# Substitutions in a minibinder against a barstar domain-containing protein

The starting design was an 86-residue minibinder modelled against a barstar (barnase inhibitor) domain-containing protein from Pseudomonadota. None of these binders was made or assayed, so every structure and every effect on binding is a prediction.

Target sequence: MKIGKRVKIDFSKIKTLDDFYTELSNLFGFPDFFGRNINALIDCFFSLRYPQDEMTKIHVTDSEYLLIELYHFSLATNEIKETLIVTIENVSFKCKEKGQEPSIVLLLK

Starting design: MYKLILFSGDEVEIVFSTEDKEEIKKEAIKYLKENSGDEDVDIAVSSSESDSEAGYLHVDLNTGPSGNKNPNMTDEEFDEKLEEIQ

Computed backbone of the complex, before any changes:
């Protein structure tokens, strides 16, 4: 499988969970009704392979994945770390249930 | 199951897998040395349930405490990286 998109998140600039949701909304183009919680985030990220859902501006095909490079992740609060990891874990599980490779891969720099 | 992953350009490859923490450390050091001069190659470690599954979480072994490339990882730094994928 190949990298279809590559994004970078620098956690030295993200101080609160609310800041984190705002950063993701701007980076991925989440809709105005985005609920700013883990369940909403899972739904938005799962839609990366489903552009017809219109939940993001970034998409990948079934044969590609999104690589998220996480810079200075150790500086993030535990709440932010858990939010991201639990979200991506759930998205990966949903892909596995469909017999697919993970649509999102995290690389901690 | 620990996986050693090579990120090269747009390509990702599992180059070694083991259940033994000391084996993954030894192989990681080997790959770090062999690729120490190549700025376009990232060496990472991940953990997953099976030999063939890459997983979703990878920890870059090339970066030091300040986020700069560091091909000479210490045992303590490696142990910290492995805890991040737990």
């Amino acid at each position: 499988m190949k990298i279809g998109k590559r994004v970078k998140i620098d956690f030295s600039k993200i101080k609160t969970l609310d800041d984190f949701y705002t950063e993701l909304s701007n980076l991925f183009g989440f809709p105005d009704f985005f609920g700013r919680n883990i369940n909403a985030l899972i739904d938005c990220f799962f839609s990366l392979r489903y552009p017809q859902d219109e939940m993001t501006k970034i998409h990948v095909t079934d044969s590609e994945y999104l690589l998220i490079e996480l810079y200075h992740f150790s500086l993030a609060t535990n709440e932010i770390k858990e939010t991201l990891i639990v979200t991506i874990e759930n998205v990966s599980f949903k892909c596995k249930e469909k017999g697919q490779e993970p649509s999102i891969v995290l690389l901690l720099k | 199951m620990y996986k050693l992953i090579l990120f090269s350009g747009d390509e990702v490859e599992i180059v070694f897998s083991t259940e033994d923490k000391e084996e993954i450390k030894k192989e990681a050091i080997k790959y770090l040395k062999e690729n120490s001069g190549d700025e376009d190659v990232d060496i990472a470690v991940s953990s997953s349930e099976s030999d063939s599954e890459a997983g979703y979480l990878h920890v870059d072994l090339n970066t030091g405490p300040s986020g700069n490339k560091n091909p000479n990882m210490t045992d303590e730094e490696f142990d910290e990286k492995l805890e991040e994928i737990q």

The binder's fourth strand lay alongside the target's last strand, with binder Y56, H58 and D60 making backbone hydrogen bonds to target L106 and L108. Nearby, binder F7 and V12 covered target I3, Y65 and L67. Salt bridges joined binder D42 and D60 to target K109, and binder E49 and E53 to target K96.

Each variant was built on the running best, initially this design, and compared with it.

## D10E

Binder D10, in a loop, shared a backbone hydrogen bond with target I3. With glutamate there, the variant was expected to be an equally strong binder and was not kept. E10 preserved that bond and added a salt bridge to target K2, which may have been worth little because water competes for surface charges.

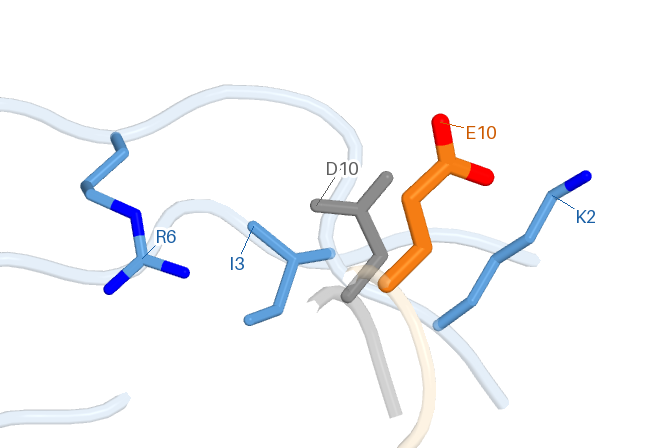
D10E beside target K2, I3 and R6, with the old side chain gray, the new one orange and target residues blue. The close-ups each come from a single predicted structure, whose polar contacts are dashed; the discussion ignores those that don't recur across predictions.

## L57M

Just before the binder's fourth strand, L57 rested against target L106 and L108. Methionine left the predicted binding about the same, and leucine stayed. The variant could not be placed reliably, though the similar size and hydrophobicity of the side chains may explain the tolerance.

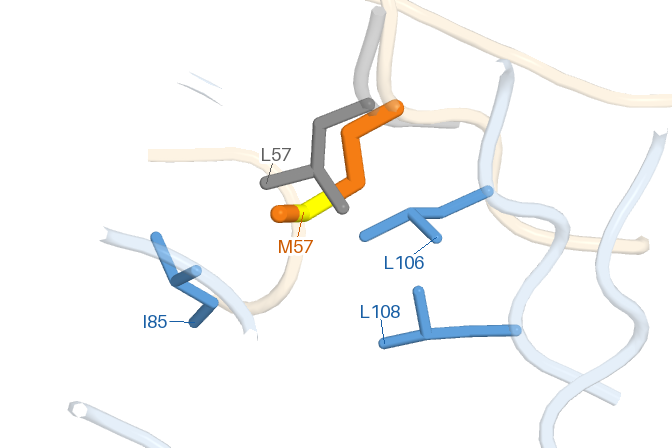
L57M with target I85, L106 and L108.

## D10L and Y56Q

Binder D10 held the backbone of target I3. Loop residue Y56 lay against target I88, E89, S92 and P102, also hydrogen-bonding to E89. Together, the substitutions were expected to give a weaker binder and were dropped. The new contacts were uncertain. Losing the broad aromatic ring is a plausible cost, but the leucine could also have been responsible.

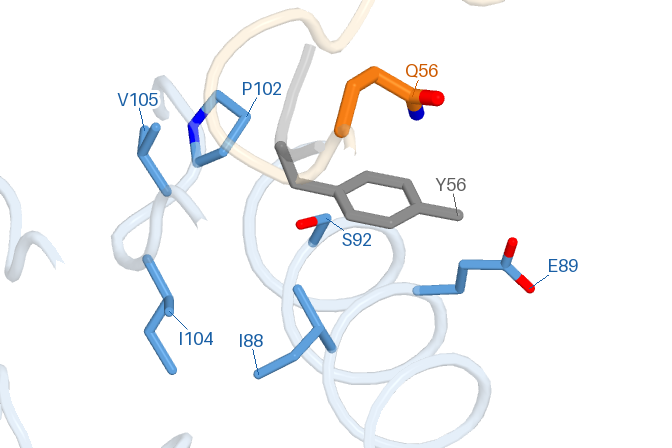
Y56Q among target I88, E89, S92, P102, I104 and V105.

## E53Y and D60W

Binder E53 paired with target K96, while D60 lay against target L107 and formed a salt bridge with K109. This variant was expected to be a weaker binder and was set aside. No dependable pose emerged, so the removal of the acids and the bulk of tryptophan on the pairing strand remain only possible causes.

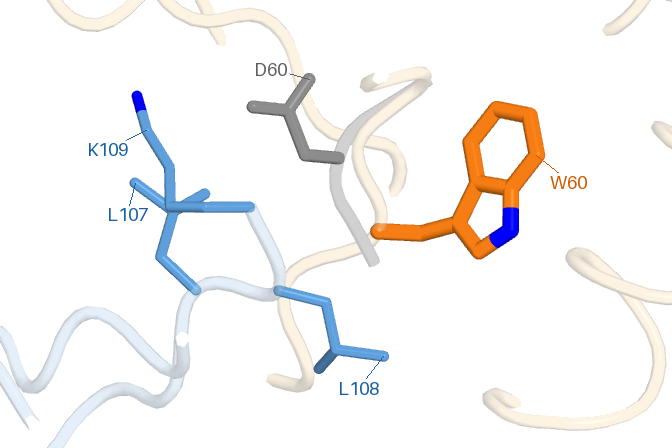
D60W beside target L107, L108 and K109.

## T63S

Binder loop residue T63 leaned on target K109. The serine variant was expected to be neither a stronger nor a weaker binder, so threonine remained. Lacking a methyl group, S63 only grazed the lysine, which suggests that this contact contributed little.

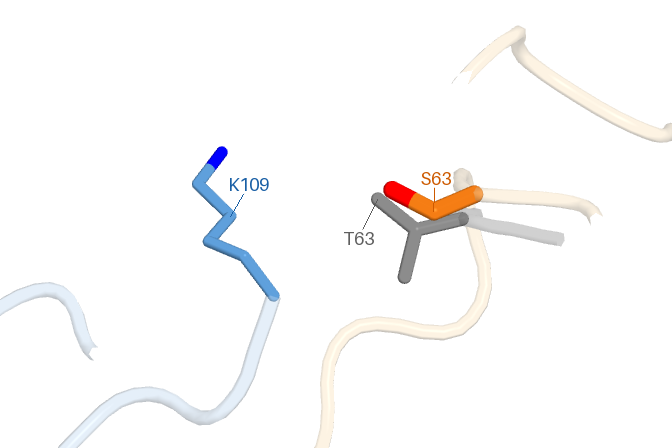
T63S next to target K109.

## D42E

On the binder's third strand, D42 formed a salt bridge with target K109 but sat near the like charge of target E69. Glutamate was expected to make a stronger binder, and this variant became the running best. E42 was still near E69, but now bridged to target R6 as well as K109. Its extra methylene probably gave the carboxylate the reach to engage both.

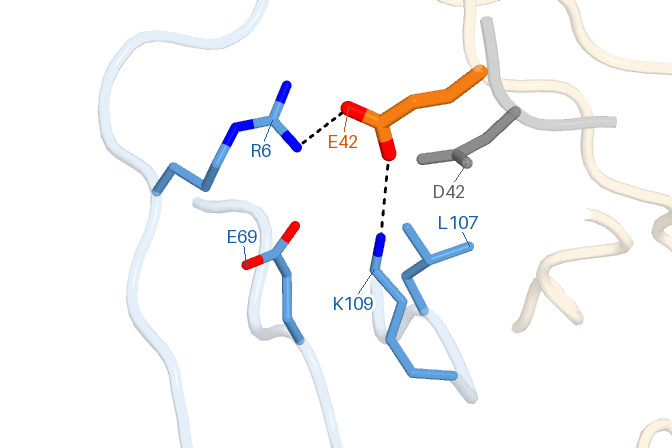
D42E with target R6, E69, L107 and K109.

## E53R and Y56K

In the running best, binder E53 sat near the negative charge of target E101, and Y56 covered target I88, E89 and S92. Making both basic was expected to yield a far weaker binder, and neither substitution was kept. The pose was unresolved. Lysine may have been a poor replacement for a ring against the target helix, but its effect cannot be separated from the arginine's.

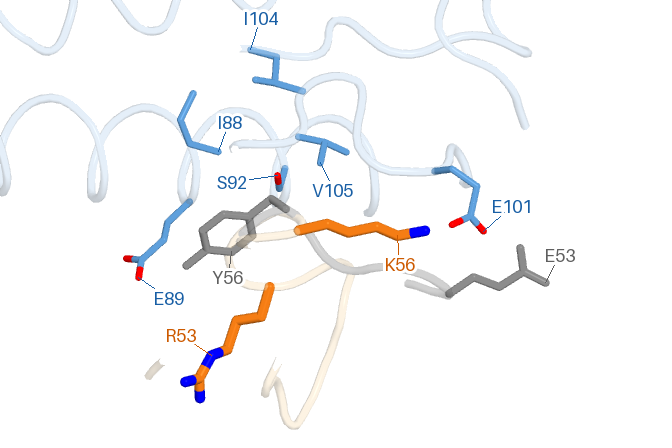
Y56K and E53R with target I88, E89, S92, E101, I104 and V105.

## D51V and H58V

Binder D51 had no lasting contact with the target, whereas H58 lay over target V105 and L107. A weaker binder was expected from this pair, which was discarded. V51 stayed free and V58 kept the histidine's partners, but binder Y56 lost contact with target S92. The shorter valine may have covered the target strand less fully, although the contacts do not settle the cause.

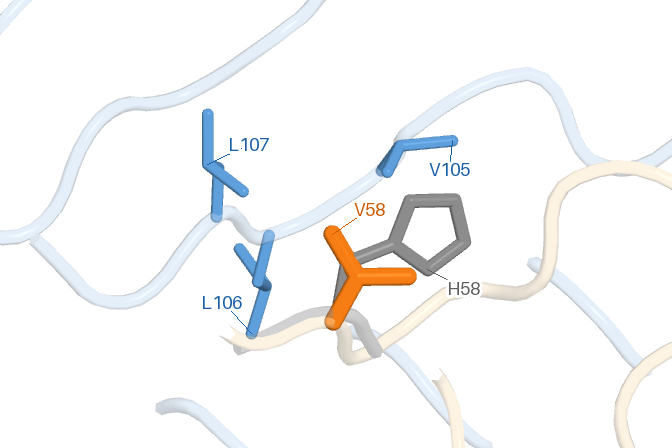
H58V against target V105, L106 and L107.

## E53P

Binder E53, in the loop leading to the fourth strand, lay close to another acid, target E101. With proline, the design was expected to be a far stronger binder, and it became the running best, carrying D42E along.

P53 settled against target Y65. Binder F7 gained contact with target V105 and L107, and binder S52 hydrogen-bonded to E101. In exchange, binder E42 lost its bridge to target R6, and Y56 lost its packing against target I88 and its hydrogen bond to E89. Proline likely helped by removing repulsion, stiffening the loop and offering a nonpolar ring to the tyrosine.

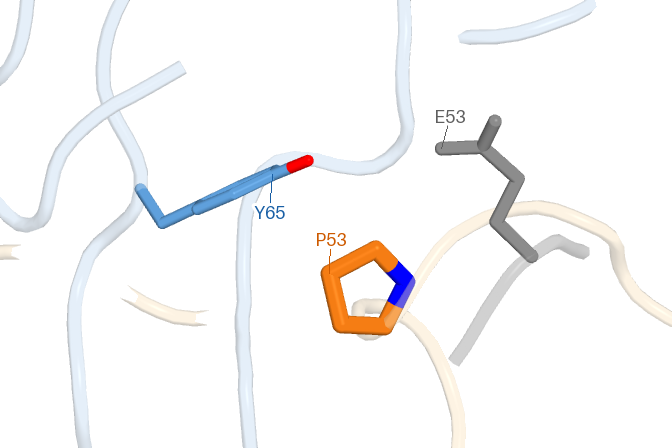
E53P beside target Y65, with the old binder laid onto the new pose.

## V12A

On the binder's second strand, V12 nestled against target I3 and Y65. Trimming it to alanine was expected to produce a far weaker binder, so valine stayed. A12 only brushed target M1 and Y65. Binder G9 lost its hydrogen bond to target R6 and binder E11 lost its hold on target K2, although E42 regained R6. Valine's branched side chain probably filled a hydrophobic gap and steadied its neighbours.

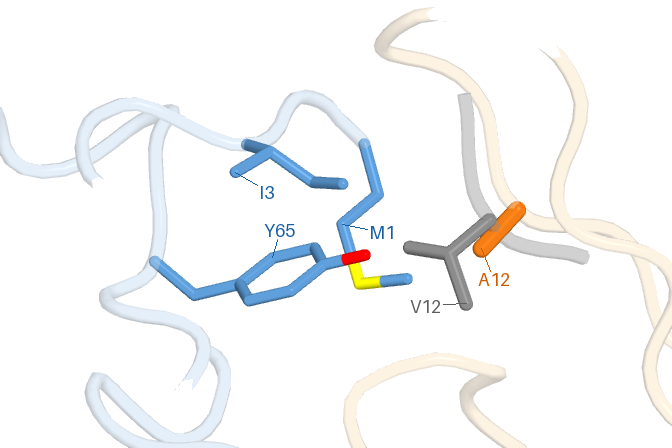
V12A with target M1, I3 and Y65.

## E11K

Binder E11 lay along target K2 and formed a salt bridge with it. The charge-reversed variant was expected to be a comparable binder and was not adopted. K11 made no persistent contact, while binder D10 came to rest against K2. As with D10E, a salt bridge to this lysine seemed to matter little.

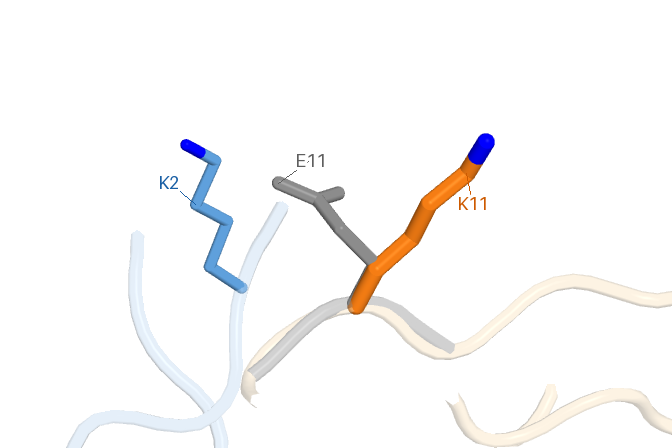
E11K near target K2.

## V12R

Arginine replaced binder V12, the residue set against target I3 and Y65. The result was expected to be a far weaker binder and was dropped. Its placement was uncertain, but together with V12A it suggests a site suited to a medium-sized nonpolar group, with little tolerance for a long, charged one.

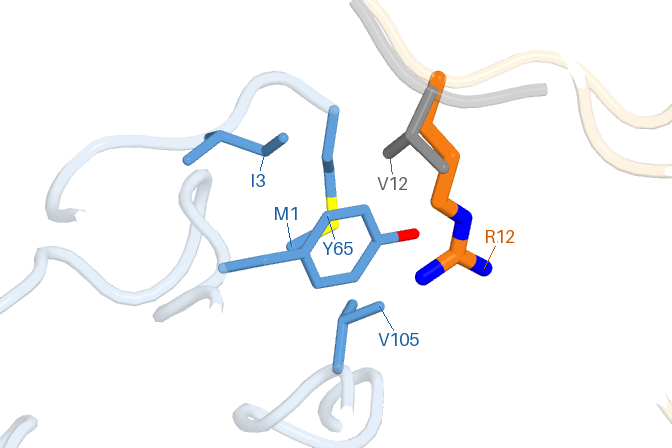
V12R with target M1, I3, Y65 and V105, the variant laid onto the earlier design's pose.

## E42Y

Binder E42 still formed a salt bridge with target K109. Tyrosine in its place was expected to make a much weaker binder, and glutamate was retained. Y42 found no stable partner, binder E11 parted from target K2, and binder D60 no longer rested on target L107. Losing the charge pair with K109 probably loosened the surrounding interface.

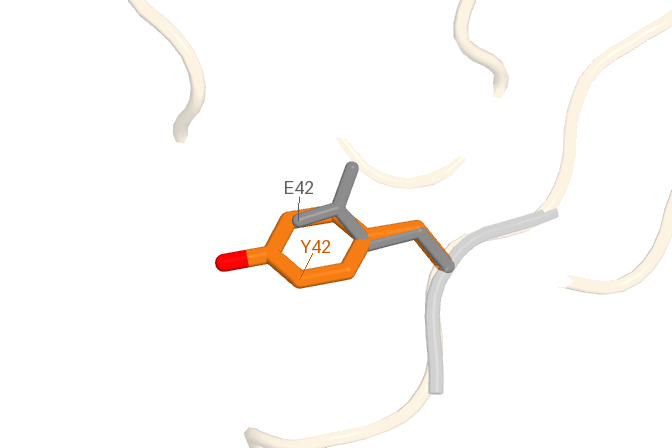
E42Y with the old binder laid onto the new pose and no target residue close enough to draw.

## P53K

Binder P53 sat against the ring of target Y65. A far weaker binder was expected with lysine, so proline stayed. K53 lay against target E101 instead. Some earlier contacts returned, including binder E42's bridge to target R6, but binder F7 lost target V105 and L107, and E11 lost target K2. Since lysine also removes the repulsion with E101, proline's advantage likely came largely from its shape and rigidity.

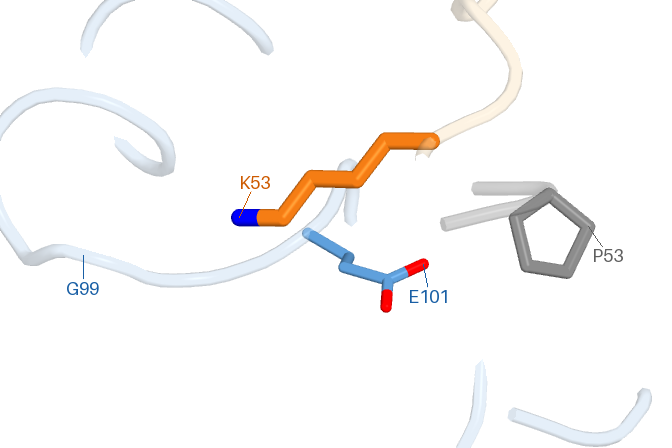
P53K near target G99 and E101, with the old binder laid onto the new pose.

## A54K and H58V

Binder A54 was tucked against target Y65 and P102, while H58 now held the target through backbone bonds to L106 and L108. The variant was expected to be a far weaker binder and was rejected. It had no trustworthy pose. Lysine may not have fitted the alanine's small space, but H58V had also appeared in an earlier unfavourable pair, so neither can be singled out.

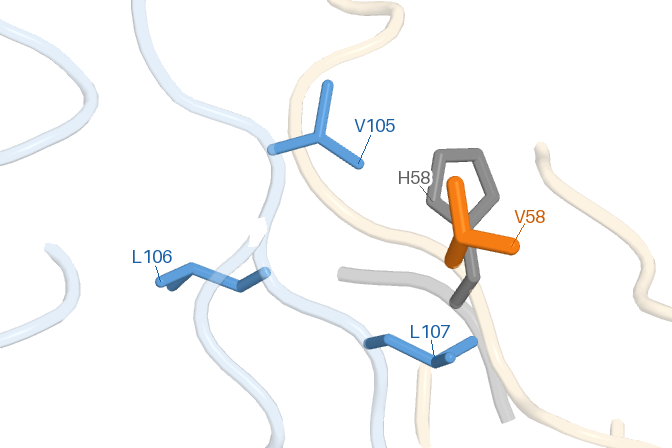
H58V beside target V105, L106 and L107.

## Y56F and D60I

By now binder Y56 only skimmed target I88 and L106. Binder D60 touched target L107, bonded to the L108 backbone and paired with K109. These substitutions were expected to give a binder of similar strength and were not carried forward. F56 lightly touched L106, I60 kept the backbone bond and lay against K109, and binder V59 gained contact with L108. The tyrosine hydroxyl and the salt bridge seemed dispensable here, unless opposing effects cancelled.

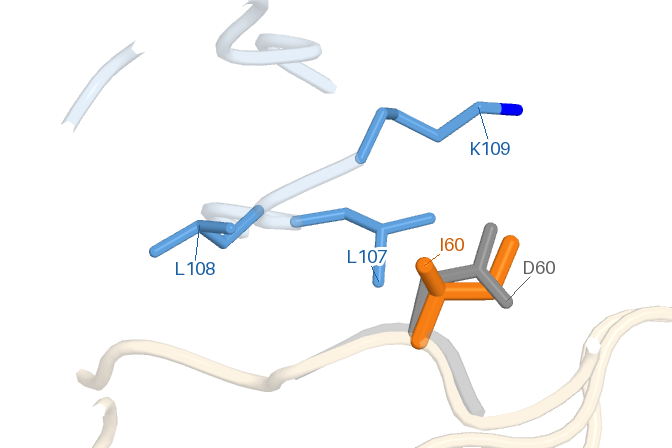
D60I with target L107, L108 and K109.

## H58M and E84I

Binder H58 made backbone bonds to target L106 and L108, and E84, on the binder's second helix, just reached L108. This variant was expected to be a stronger binder and became the running best. M58 kept the backbone bonds and added side-chain contact with target V105 and L107, while I84 remained at the fringe of L108. A flexible, nonpolar methionine spreading over those residues is the likelier explanation, though neither substitution was tried alone.

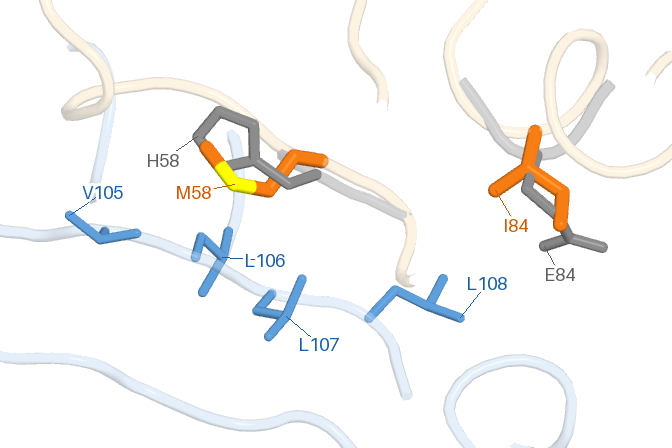
H58M and E84I with target V105, L106, L107 and L108.

## V59F

Binder V59, on the fourth strand, made only glancing contact with target L107 and L108. The phenylalanine variant was expected to be a far weaker binder and was not kept. Binder F59 and I84 both pressed against L108, but binder D10 lost a salt bridge to target R6, and V12 lost target I3. The larger ring may have shifted the binder, improving local packing at the expense of contacts elsewhere.

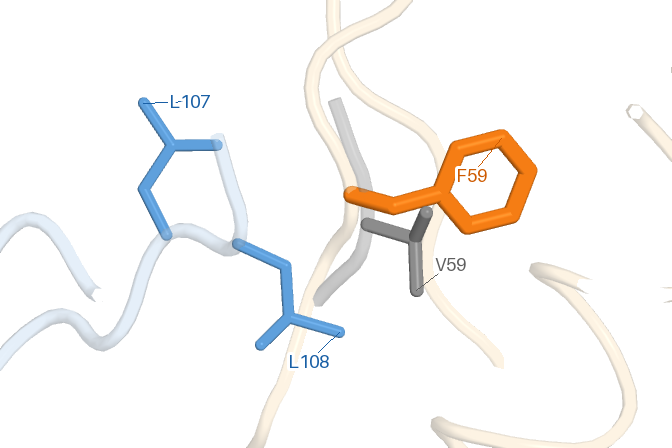
V59F beside target L107 and L108.

## The best design

The top-ranked design carried D42E, E53P, H58M and E84I. It was expected to be a far stronger binder than the start, and its interface was modelled with confidence.

Final sequence: MYKLILFSGDEVEIVFSTEDKEEIKKEAIKYLKENSGDEDVEIAVSSSESDSPAGYLMVDLNTGPSGNKNPNMTDEEFDEKLEIIQ

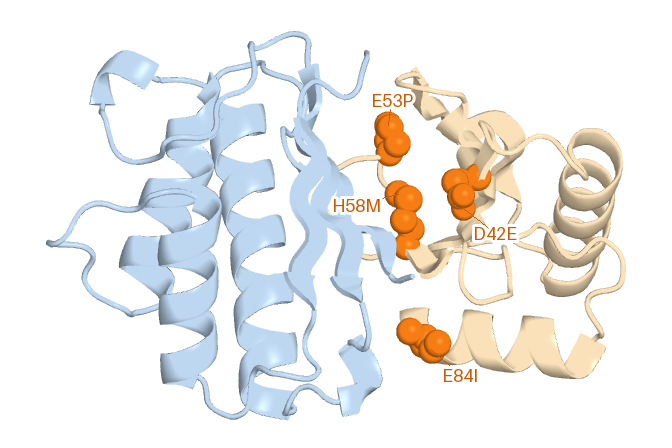
The final complex, with the target pale blue, the binder pale orange and the side chains that differ from the start as orange spheres.

## What this target wants from a binder

The predictions favored a binder strand paired with the backbone of target L106 and L108, with nonpolar side chains covering the adjacent surface. Binder F7 and M58 shared target V105 and L107, L57 met L106 and L108, and V12 fitted against target I3 and Y65. In the binder loop, a rigid proline at 53 was strongly preferred, lying with the small A54 against Y65. The clearest charge preference was for glutamate at binder position 42, within reach of target K109.

Salt bridges to target K2 seemed optional, and binder positions 57 and 63 tolerated conservative substitutions. The predictions disfavored alanine or arginine at binder position 12, tyrosine at 42, lysine at 53 and a bulky ring at 59. Glutamine or lysine at 56, lysine at 54, valine at 58 and tryptophan at 60 also warrant caution, although each was seen only alongside another substitution.